# Side-chain swaps in an antibody Fv modelled against a YfcL family protein

The target was a bacterial YfcL family protein, or possibly one domain of it: MQIERAENLLQWLLSEEDCENDDRRFYCSYLIAHTSLAMSDSVSDSNFFSTMAQSLLETLDKDKLSDQDKTGINSLWLEACDL

The starting binder was an antibody Fv: VH: EVQLQESGPSLVKPSQTLSLTCSVTGDSVSSGAWSWIRKFPGNKLEYMGYIRSDGSTEYHPSLKSRISITRDTSKNQYYLQLNSVTTEDTATYYCASFYGNVWGAGTTVTVSS VL: DIVLTQSPATLSVTPGDSVSLSCRASQSVGIVLHWYQQKSHESPRLLIKYASKRLSGIPSRFSGSGSGTDFTLSINSVETEDFGMYFCQQRLHSLGTFGGGTKLEIK

Modelled complex:
């Protein structure tokens, strides 16, 4: 599997999306959307993580997100990358 | 268990403001994210917008100029206000949790002279 | 806007039949595609989220598959309580859009 890490990360996010904390669920849903799109365009985990970094850099500033949301999404992304 | 119930007028005249209330039980309106969704005659569903736990909102682009979603934490309610309605706003209006796992029963609003 | 096209518009079946309902997106939505059931005089009920994740309490005869632009809801051995409308919803960004629905009715 050329994107095994990406698939494990997506499954982890899907599990975390069921949490009771509303902010964390929101951050999960944000990352699930980006992750699933990046996976469809990626041929390797290296390509996937490169695509995700670029996607998040571009969209976190463009989307109407509070500073708290940006911090929360980045923090959750760091958790996901430690898998 | 979380329950949602819509209330408001069933008939509104064109050019007036449609105001609906969603009463939330089993959870605090301030701790969740809450939506308004409507179903037109002909079974077309439209996601109108939502309010998050921090009070921030996002609205459907076609409604941005005339929609407002607000809440009152002391009453555990959130509200839809839709200005300048036309007959094309005739629909069944639902309140729902942001993630779509809990819905109210719906309330049918007719816009007519 | 992302357009979701559901087919067929109406599906007439006998209880016990197995059926598949199609939802096609005008552009990729990854796996951010959800399925709802709405019976007469009821509000919508979320069945499946993220293309294939069945919610707690939803019978195992319901399953979802697909990614990108082509999605399927399958009902294995339709029961009488399954008749009604079925909608797909994409939420790739923010609010999302709904498909036009498939009506599942008794033959």
């Amino acid at each position: 599997m050329q994107i095994e890490r990406a698939e494990n990360l997506l499954q982890w996010l899907l599990s975390e999306e069921d949490c009771e904390n509303d902010d964390r669920r929101f951050y999960c849903s944000y990352l699930i959307a980006h992750t699933s799109l990046a996976m469809s365009d990626s041929v390797s985990d290296s390509n996937f993580f490169s695509t995700m970094a670029q996607s998040l850099l571009e969209t976190l500033d463009k989307d109407k997100l509070s500073d708290q949301d940006k911090t929360g999404i980045n923090s959750l992304w760091l958790e996901a990358c430690d898998l | 268990e979380v329950q949602l119930q819509e209330s408001g007028p069933s008939l509104v005249k064109p050019s007036q403001t449609l105001s609906l209330t969603c009463s939330v039980t089993g959870d605090s309106v301030s701790s969740g994210a809450w939506s308004w969704i409507r179903k037109f005659p002909g079974n077309k569903l439209e996601y109108m917008g939502y309010i998050r736990s921090d009070g921030s909102t996002e609205y459907h682009p076609s409604l941005k100029s005339r929609i407002s979603i607000t809440r009152d934490t002391s009453k555990n309610q959130y509200y839809l206000q839709l200005n300048s309605v036309t007959t094309e706003d005739t629909a069944t209006y639902y309140c729902a949790s942001f993630y779509g796992n809990v819905w109210g029963a719906g309330t049918t609003v007719t816009v007519s002279s | 806007d992302i357009v979701l096209t559901q087919s067929p518009a109406t599906l007439s079946v006998t209880p016990g039949d197995s059926v598949s309902l199609s939802c096609r997106a005008s552009q990729s939505v990854g796996i951010v595609l959800h399925w709802y059931q709405q019976k007469s005089h009821e509000s919508p009920r979320l069945l499946i989220k993220y293309a294939s994740k069945r919610l707690s309490g939803i019978p195992s005869r319901f399953s979802g598959s697909g990614s990108g632009t082509d999605f399927t809801l399958s009902i294995n051995s339709v029961e009488t309580e399954d008749f009604g409308m079925y909608f797909c919803q994409q939420r790739l960004h923010s609010l999302g859009t709904f498909g036009g629905g498939t009506k599942l009715e008794i033959k």

The site was largely helical. It combined hydrophobic residues (Leu10, Leu14, Phe26, Ile32, Ala33, Leu37), acidic residues (Glu17, Asp18, Glu20, Asp22, Asp23, Asp69) and the basic Arg25. All structures and binding effects described here were predicted by computation, and none was measured.

Binder residues carry the prefix H: (heavy chain) or L: (light chain), target residues carry none, and numbering is sequential along each chain. Each design was built on and compared with the incumbent, the best design up to that point.

## 1. H:Phe98Tyr and L:Ser94Leu

In silico, H:Phe98Tyr together with L:Ser94Leu raised affinity, and this design became the incumbent. In CDR-H3, the tyrosine packed against Phe26 as the phenylalanine had. In CDR-L3, neither serine nor leucine kept a steady contact. Elsewhere, the backbone of H:Thr57 gained a hydrogen bond to Lys64, and a like-charge approach between H:Lys64 and Lys64 disappeared. Neither swap was tested alone, so the gain could not be assigned.

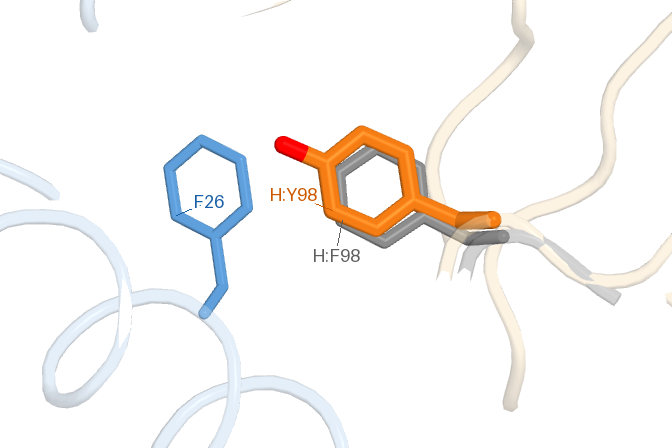
The H:Phe98Tyr swap beside Phe26, with the old side chain gray, the new one orange and the target blue. Only one of the repeated predictions is pictured each time, with dashes for its possible hydrogen bonds; a bond that most other predictions lack is treated as absent in the text.

## 2. L:Tyr50Gln

As a result of L:Tyr50Gln, predicted affinity decreased. This CDR-L2 tyrosine had lain against Leu14, Glu17 and Ile32. Glutamine still touched Leu14 and hydrogen-bonded to Glu17, but no longer reached Ile32. The polar contact apparently could not replace a broad aromatic face.

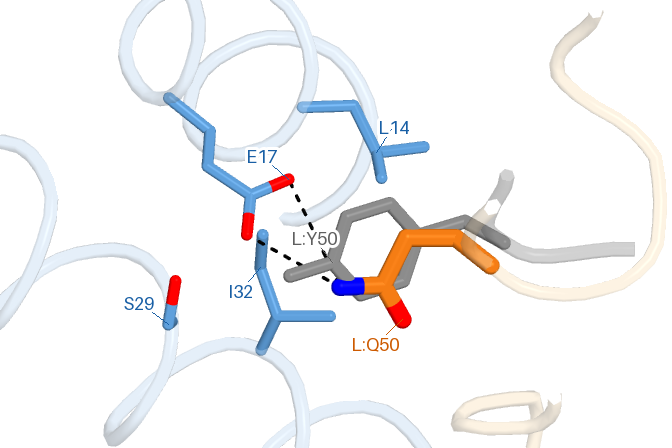
L:Tyr50Gln among Leu14, Glu17, Ser29 and Ile32.

## 3. H:Asp54Glu

Benchmarked against the incumbent, the H:Asp54Glu design ranked about equally for predicted binding and was not adopted. The CDR-H2 aspartate had sat near the like-charged Asp69, and the longer glutamate approached Asp23 as well. Exchanging one acid for another probably left the electrostatics much as they were.

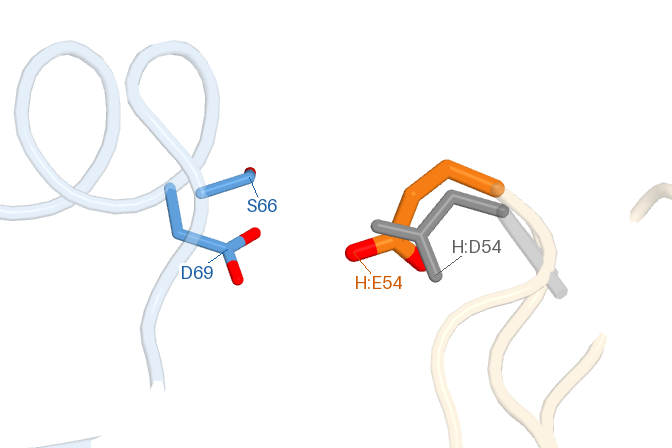
H:Asp54Glu near Ser66 and Asp69.

## 4. L:Ile31Lys

L:Ile31Lys, applied to the incumbent, yielded a looser binder in the model. The CDR-L1 isoleucine had packed against Leu10, Leu14, Ile32 and Ser36. Lysine preserved only the backbone hydrogen bond to Ser36, which does not require a particular side chain. A flexible, charged residue seemed poorly suited to this mostly hydrophobic patch.

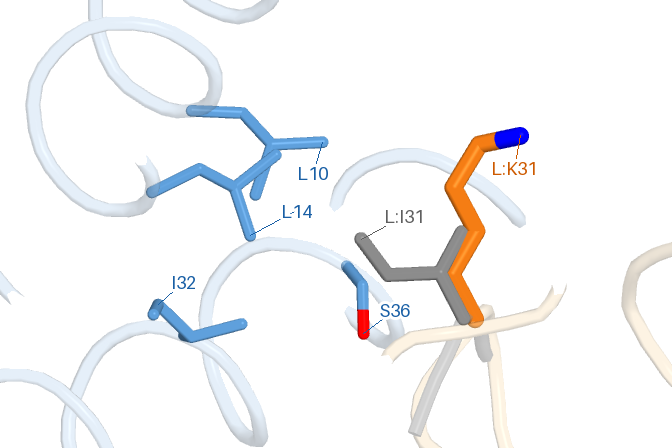
L:Ile31Lys facing Leu10, Leu14, Ile32 and Ser36.

## 5. H:Arg52Lys and L:Lys53Trp

The design combining H:Arg52Lys and L:Lys53Trp was expected to bind far more weakly than the incumbent. In CDR-H2, arginine had formed salt bridges with Asp23 and Asp69 while resting on Phe26; lysine kept the latter partners but lost Asp23. In CDR-L2, tryptophan merely packed on Leu14, giving up the lysine's salt bridge with Asp18 and its hydrogen bond to the Leu14 backbone. Each swap removed a charge pair, so either or both may have been responsible.

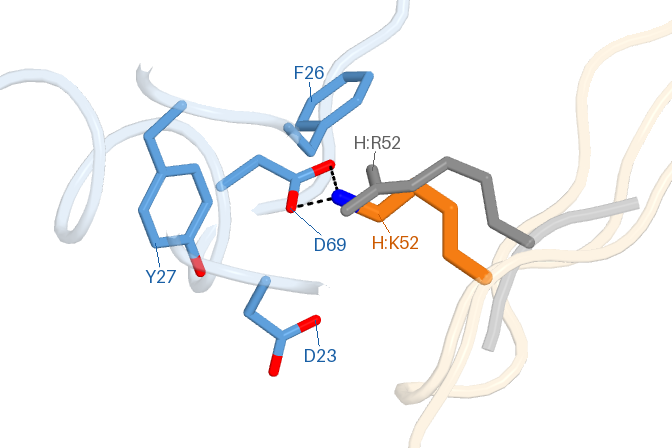
H:Arg52Lys with Asp23, Phe26, Tyr27 and Asp69.

## 6. L:Lys49Met

What L:Lys49Met produced was much weaker predicted binding. This framework lysine had paired with Glu17 and Asp18, despite the nearby Arg25. Methionine, similar in size but uncharged, only grazed Glu17. The salt bridge from L:Lys53 to Asp18 and the hydrogen bond from H:Tyr99 to the Asp22 backbone also vanished, suggesting that the charge helped seat both chains.

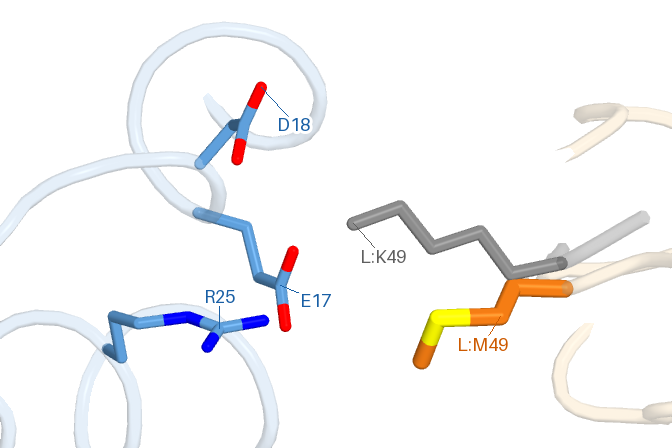
L:Lys49Met beside Glu17, Asp18 and Arg25.

## 7. H:Ser53Ile

In silico, H:Ser53Ile left affinity essentially unaltered, and the incumbent stood. The CDR-H2 serine had hydrogen-bonded to Asp23, whereas isoleucine packed against Asp22. One modest contact appeared to have been traded for another of similar value.

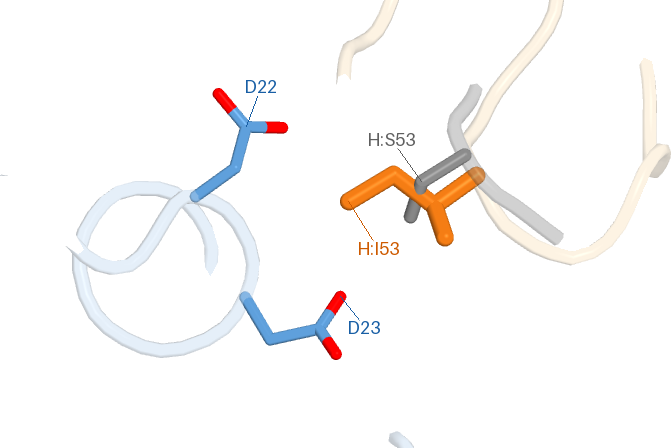
H:Ser53Ile next to Asp22 and Asp23.

## 8. L:Gly30Lys

With L:Gly30Lys, predicted affinity fell sharply. This CDR-L1 glycine had made only glancing contact with Ser36 and Leu37. The lysine design could not be placed on the target with confidence, so its contacts were unknown. There may have been no room for a large side chain, or the loop may have needed a backbone shape that glycine adopts easily.

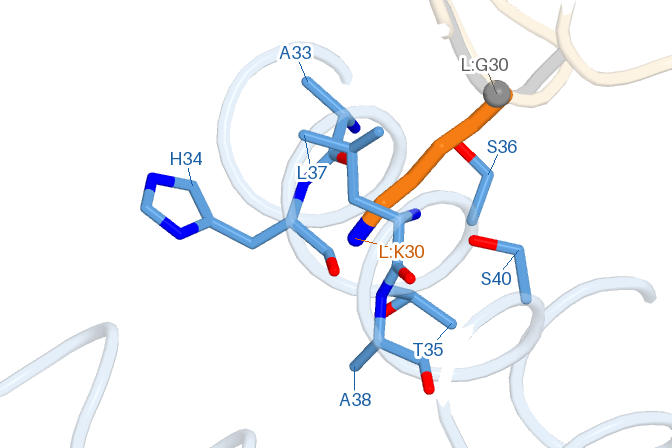
The L:Gly30Lys design laid onto the incumbent's pose, near the stretch from Ala33 to Ser40.

## 9. H:Ala33Leu

Set against the incumbent, the H:Ala33Leu design ranked about level for modelled binding and was not kept. Alanine in CDR-H1 had scarcely reached Asp22. Leucine packed against Asp22 and Phe26, and its backbone hydrogen-bonded to Asp22. The contacts did not explain why this closer engagement brought no benefit.

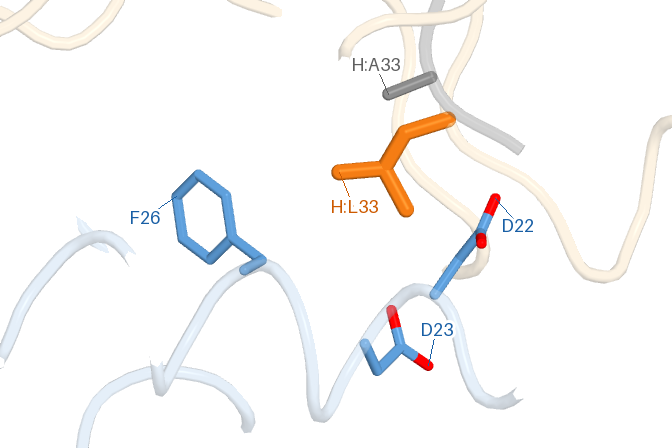
H:Ala33Leu with Asp22, Asp23 and Phe26.

## 10. L:Tyr50Asp

L:Tyr50Asp yielded a far looser binder in the prediction. Of the tyrosine's packing against Leu14, Glu17 and Ile32, aspartate retained only Leu14, and it set a negative charge beside Glu17. Repulsion added to the loss of the ring would explain why it fared worse than glutamine.

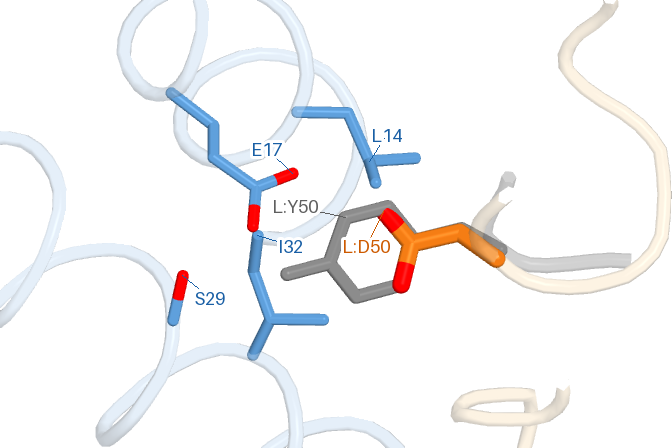
L:Tyr50Asp among Leu14, Glu17, Ser29 and Ile32.

## 11. L:Gly30Leu

The L:Gly30Leu design was predicted to bind much more weakly than the incumbent. Replacing the glycine beside Ser36 and Leu37 again left no reliable model of the complex. Since a hydrophobic residue fared as poorly as a charged one, bulk or backbone geometry was a likelier cause than charge.

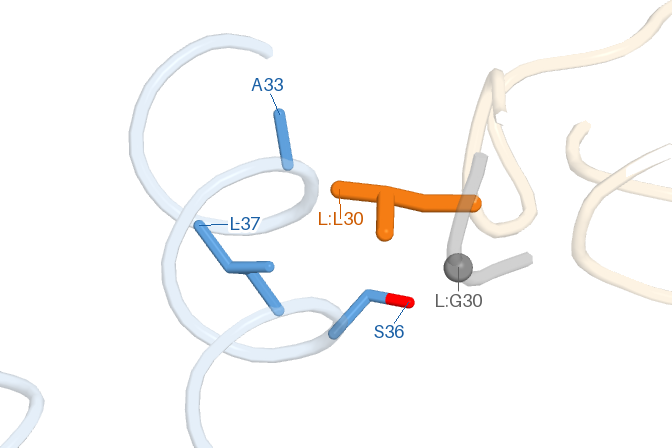
L:Gly30Leu near Ala33, Ser36 and Leu37.

## 12. H:Arg52Phe

What H:Arg52Phe produced was weaker computed binding. Phenylalanine preserved the packing on Phe26 but could not form the arginine's salt bridges with Asp23 and Asp69. Made alone, this swap indicated that packing was not enough here, and that the position probably depended on a positive group spanning the aspartates.

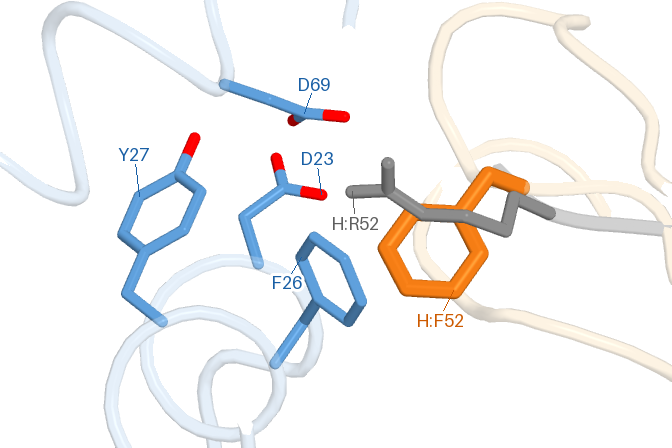
H:Arg52Phe with Asp23, Phe26, Tyr27 and Asp69.

## 13. H:Gly32Arg

In silico, H:Gly32Arg raised affinity, and the design became the incumbent. The CDR-H1 glycine had only brushed Asp22. Arginine packed against that residue, formed a salt bridge with it and hydrogen-bonded to the backbone of Glu20. The backbone of H:Ala33 also gained a hydrogen bond to Asp22. A long, positive side chain appeared to complement an acidic stretch that CDR-H1 had hardly used.

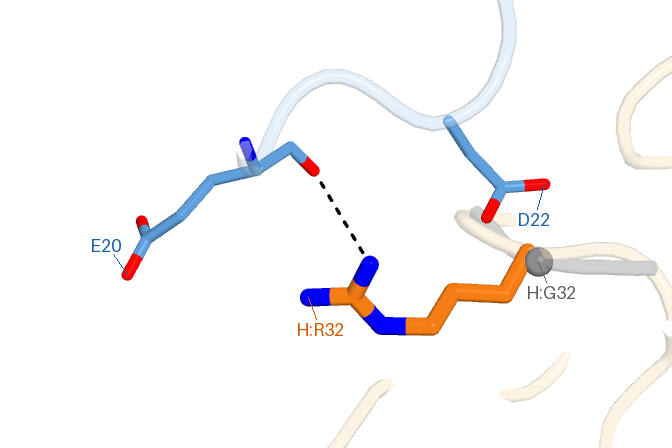
H:Gly32Arg beside Glu20 and Asp22.

## 14. H:Tyr99Trp

As a result of H:Tyr99Trp, predicted affinity increased, and this design replaced the incumbent. The CDR-H3 tyrosine had packed on Arg25 and hydrogen-bonded to the backbones of Asp22 and Phe26. Tryptophan hydrogen-bonded to Asp22 and lay across Arg25, Phe26 and Ser29, while H:Tyr98 lost its packing on Phe26. The larger indole probably covered more of the helix while still supplying a hydrogen-bond donor.

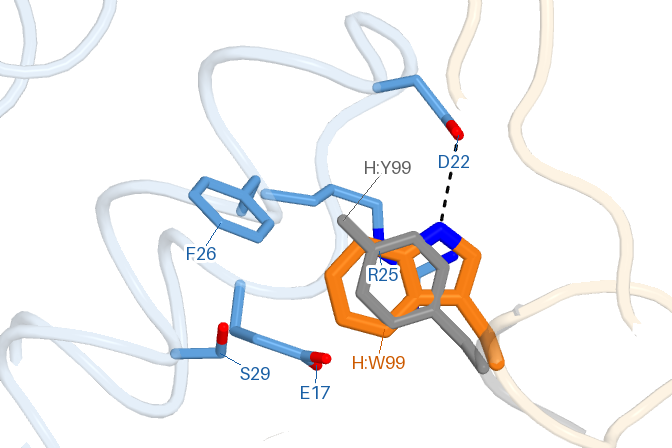
H:Tyr99Trp with Glu17, Asp22, Arg25, Phe26 and Ser29.

## 15. L:Tyr50Leu

Benchmarked against the incumbent, the L:Tyr50Leu design ranked lower for predicted binding. Leucine packed against Leu14, Glu17 and Ile32 just as tyrosine had, so the contacts alone did not account for the loss. Together with the glutamine and aspartate results, this suggested that the ring's size and flat shape mattered beyond hydrophobicity.

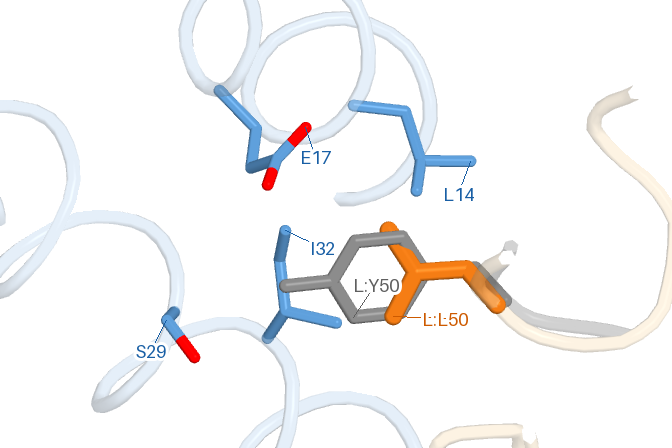
L:Tyr50Leu among Leu14, Glu17, Ser29 and Ile32.

## 16. H:Ser31Met

H:Ser31Met yielded a binder modelled as roughly equivalent to the incumbent, which was retained. Serine and methionine alike made only marginal contact with Asp22. This CDR-H1 position seemed to lie at the rim of the interface, where extra hydrophobic bulk found little to cover.

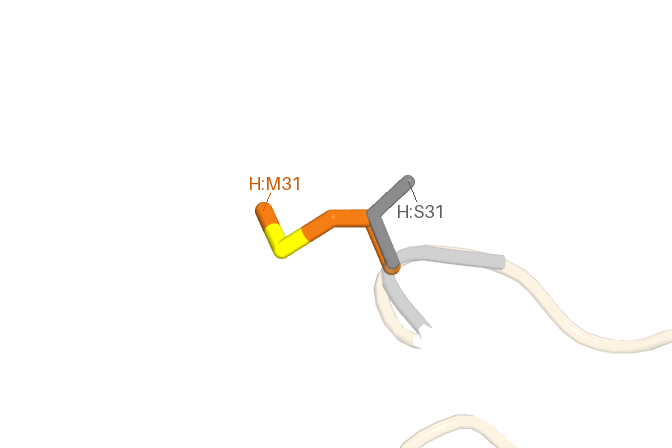
H:Ser31Met, with no target residue near enough to be drawn.

## 17. H:Trp99Gln

The H:Trp99Gln design was expected to bind more weakly than the incumbent. Glutamine hydrogen-bonded to Glu17 and Arg25 and still packed on Arg25, but gave up the tryptophan's contacts with Asp22, Phe26 and Ser29. H:Arg32 also lost its hydrogen bond and a salt bridge to Glu20. As at L:Tyr50, new polar contacts apparently could not compensate for losing an aromatic surface.

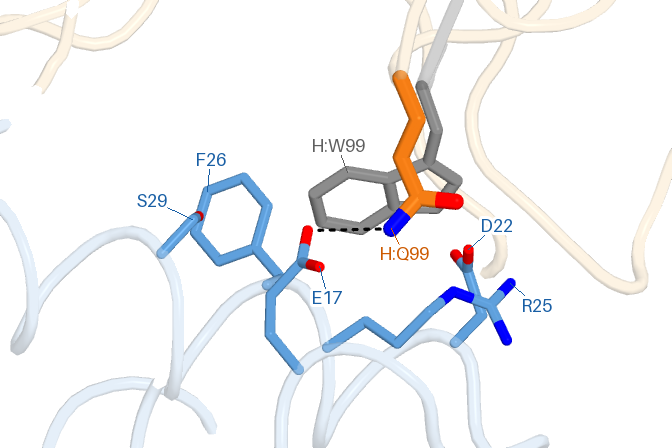
H:Trp99Gln with Glu17, Asp22, Arg25, Phe26 and Ser29.

## 18. H:Ser31Arg

What H:Ser31Arg produced was largely unaltered predicted binding, and the swap was not carried forward. Where serine had only skimmed Asp22, arginine formed a salt bridge with Glu20. That bridge may have added little because it was exposed to solvent and H:Arg32 already engaged Glu20.

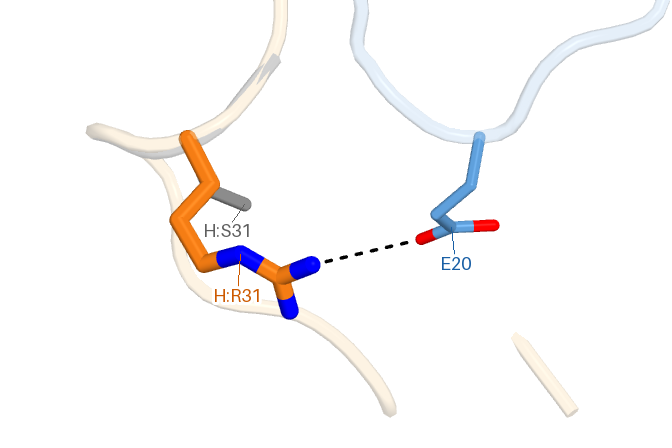
H:Ser31Arg beside Glu20.

## The final design

The best design overall was design 14, which carried H:Gly32Arg, H:Phe98Tyr, H:Tyr99Trp and L:Ser94Leu: VH: EVQLQESGPSLVKPSQTLSLTCSVTGDSVSSRAWSWIRKFPGNKLEYMGYIRSDGSTEYHPSLKSRISITRDTSKNQYYLQLNSVTTEDTATYYCASYWGNVWGAGTTVTVSS VL: DIVLTQSPATLSVTPGDSVSLSCRASQSVGIVLHWYQQKSHESPRLLIKYASKRLSGIPSRFSGSGSGTDFTLSINSVETEDFGMYFCQQRLHLLGTFGGGTKLEIK

Its predicted binding was far better than that of the starting Fv, and its interface was modelled with confidence. In this complex, L:Leu94 packed against Phe26.

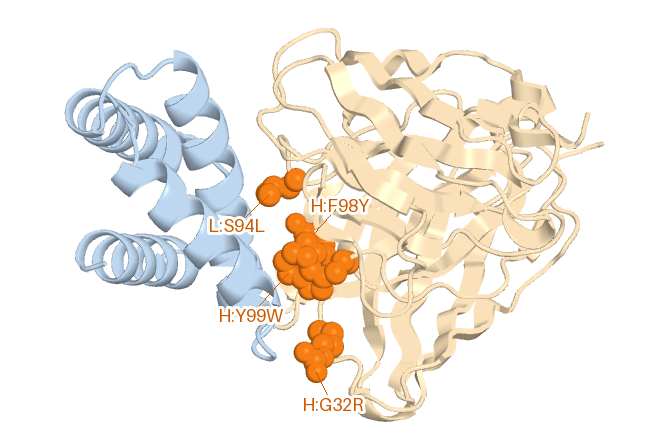
The final complex, with the target pale blue, the binder pale orange and the side chains that differ from the start shown as orange spheres.

## What the target wanted from a binder

The predictions favored positive side chains placed against the target's acidic clusters: H:Arg32 at Glu20 and Asp22, H:Arg52 at Asp23 and Asp69, and L:Lys49 at Glu17 and Asp18. L:Lys53 also paired with Asp18, although its contribution was never isolated.

Alongside these charges, the predictions favored broad aromatic rings, with H:Trp99 across Arg25, Phe26 and Ser29, and L:Tyr50 against Leu14, Glu17 and Ile32. The hydrophobic L:Ile31 suited the patch formed by Leu10, Leu14 and Ile32. L:Val32 and L:Leu92 packed on Ala33, and the latter also on Leu37, but neither was varied.

The changes to avoid, according to the predictions, were a large side chain in place of L:Gly30, loss of the charge on L:Lys49 or H:Arg52, a charged replacement for L:Ile31, and smaller non-aromatic residues at H:Trp99 or L:Tyr50, above all an acid next to Glu17. H:Ser31, H:Ala33, H:Ser53 and H:Asp54 tolerated the swaps tried without predicted gain, even when those swaps made new contacts.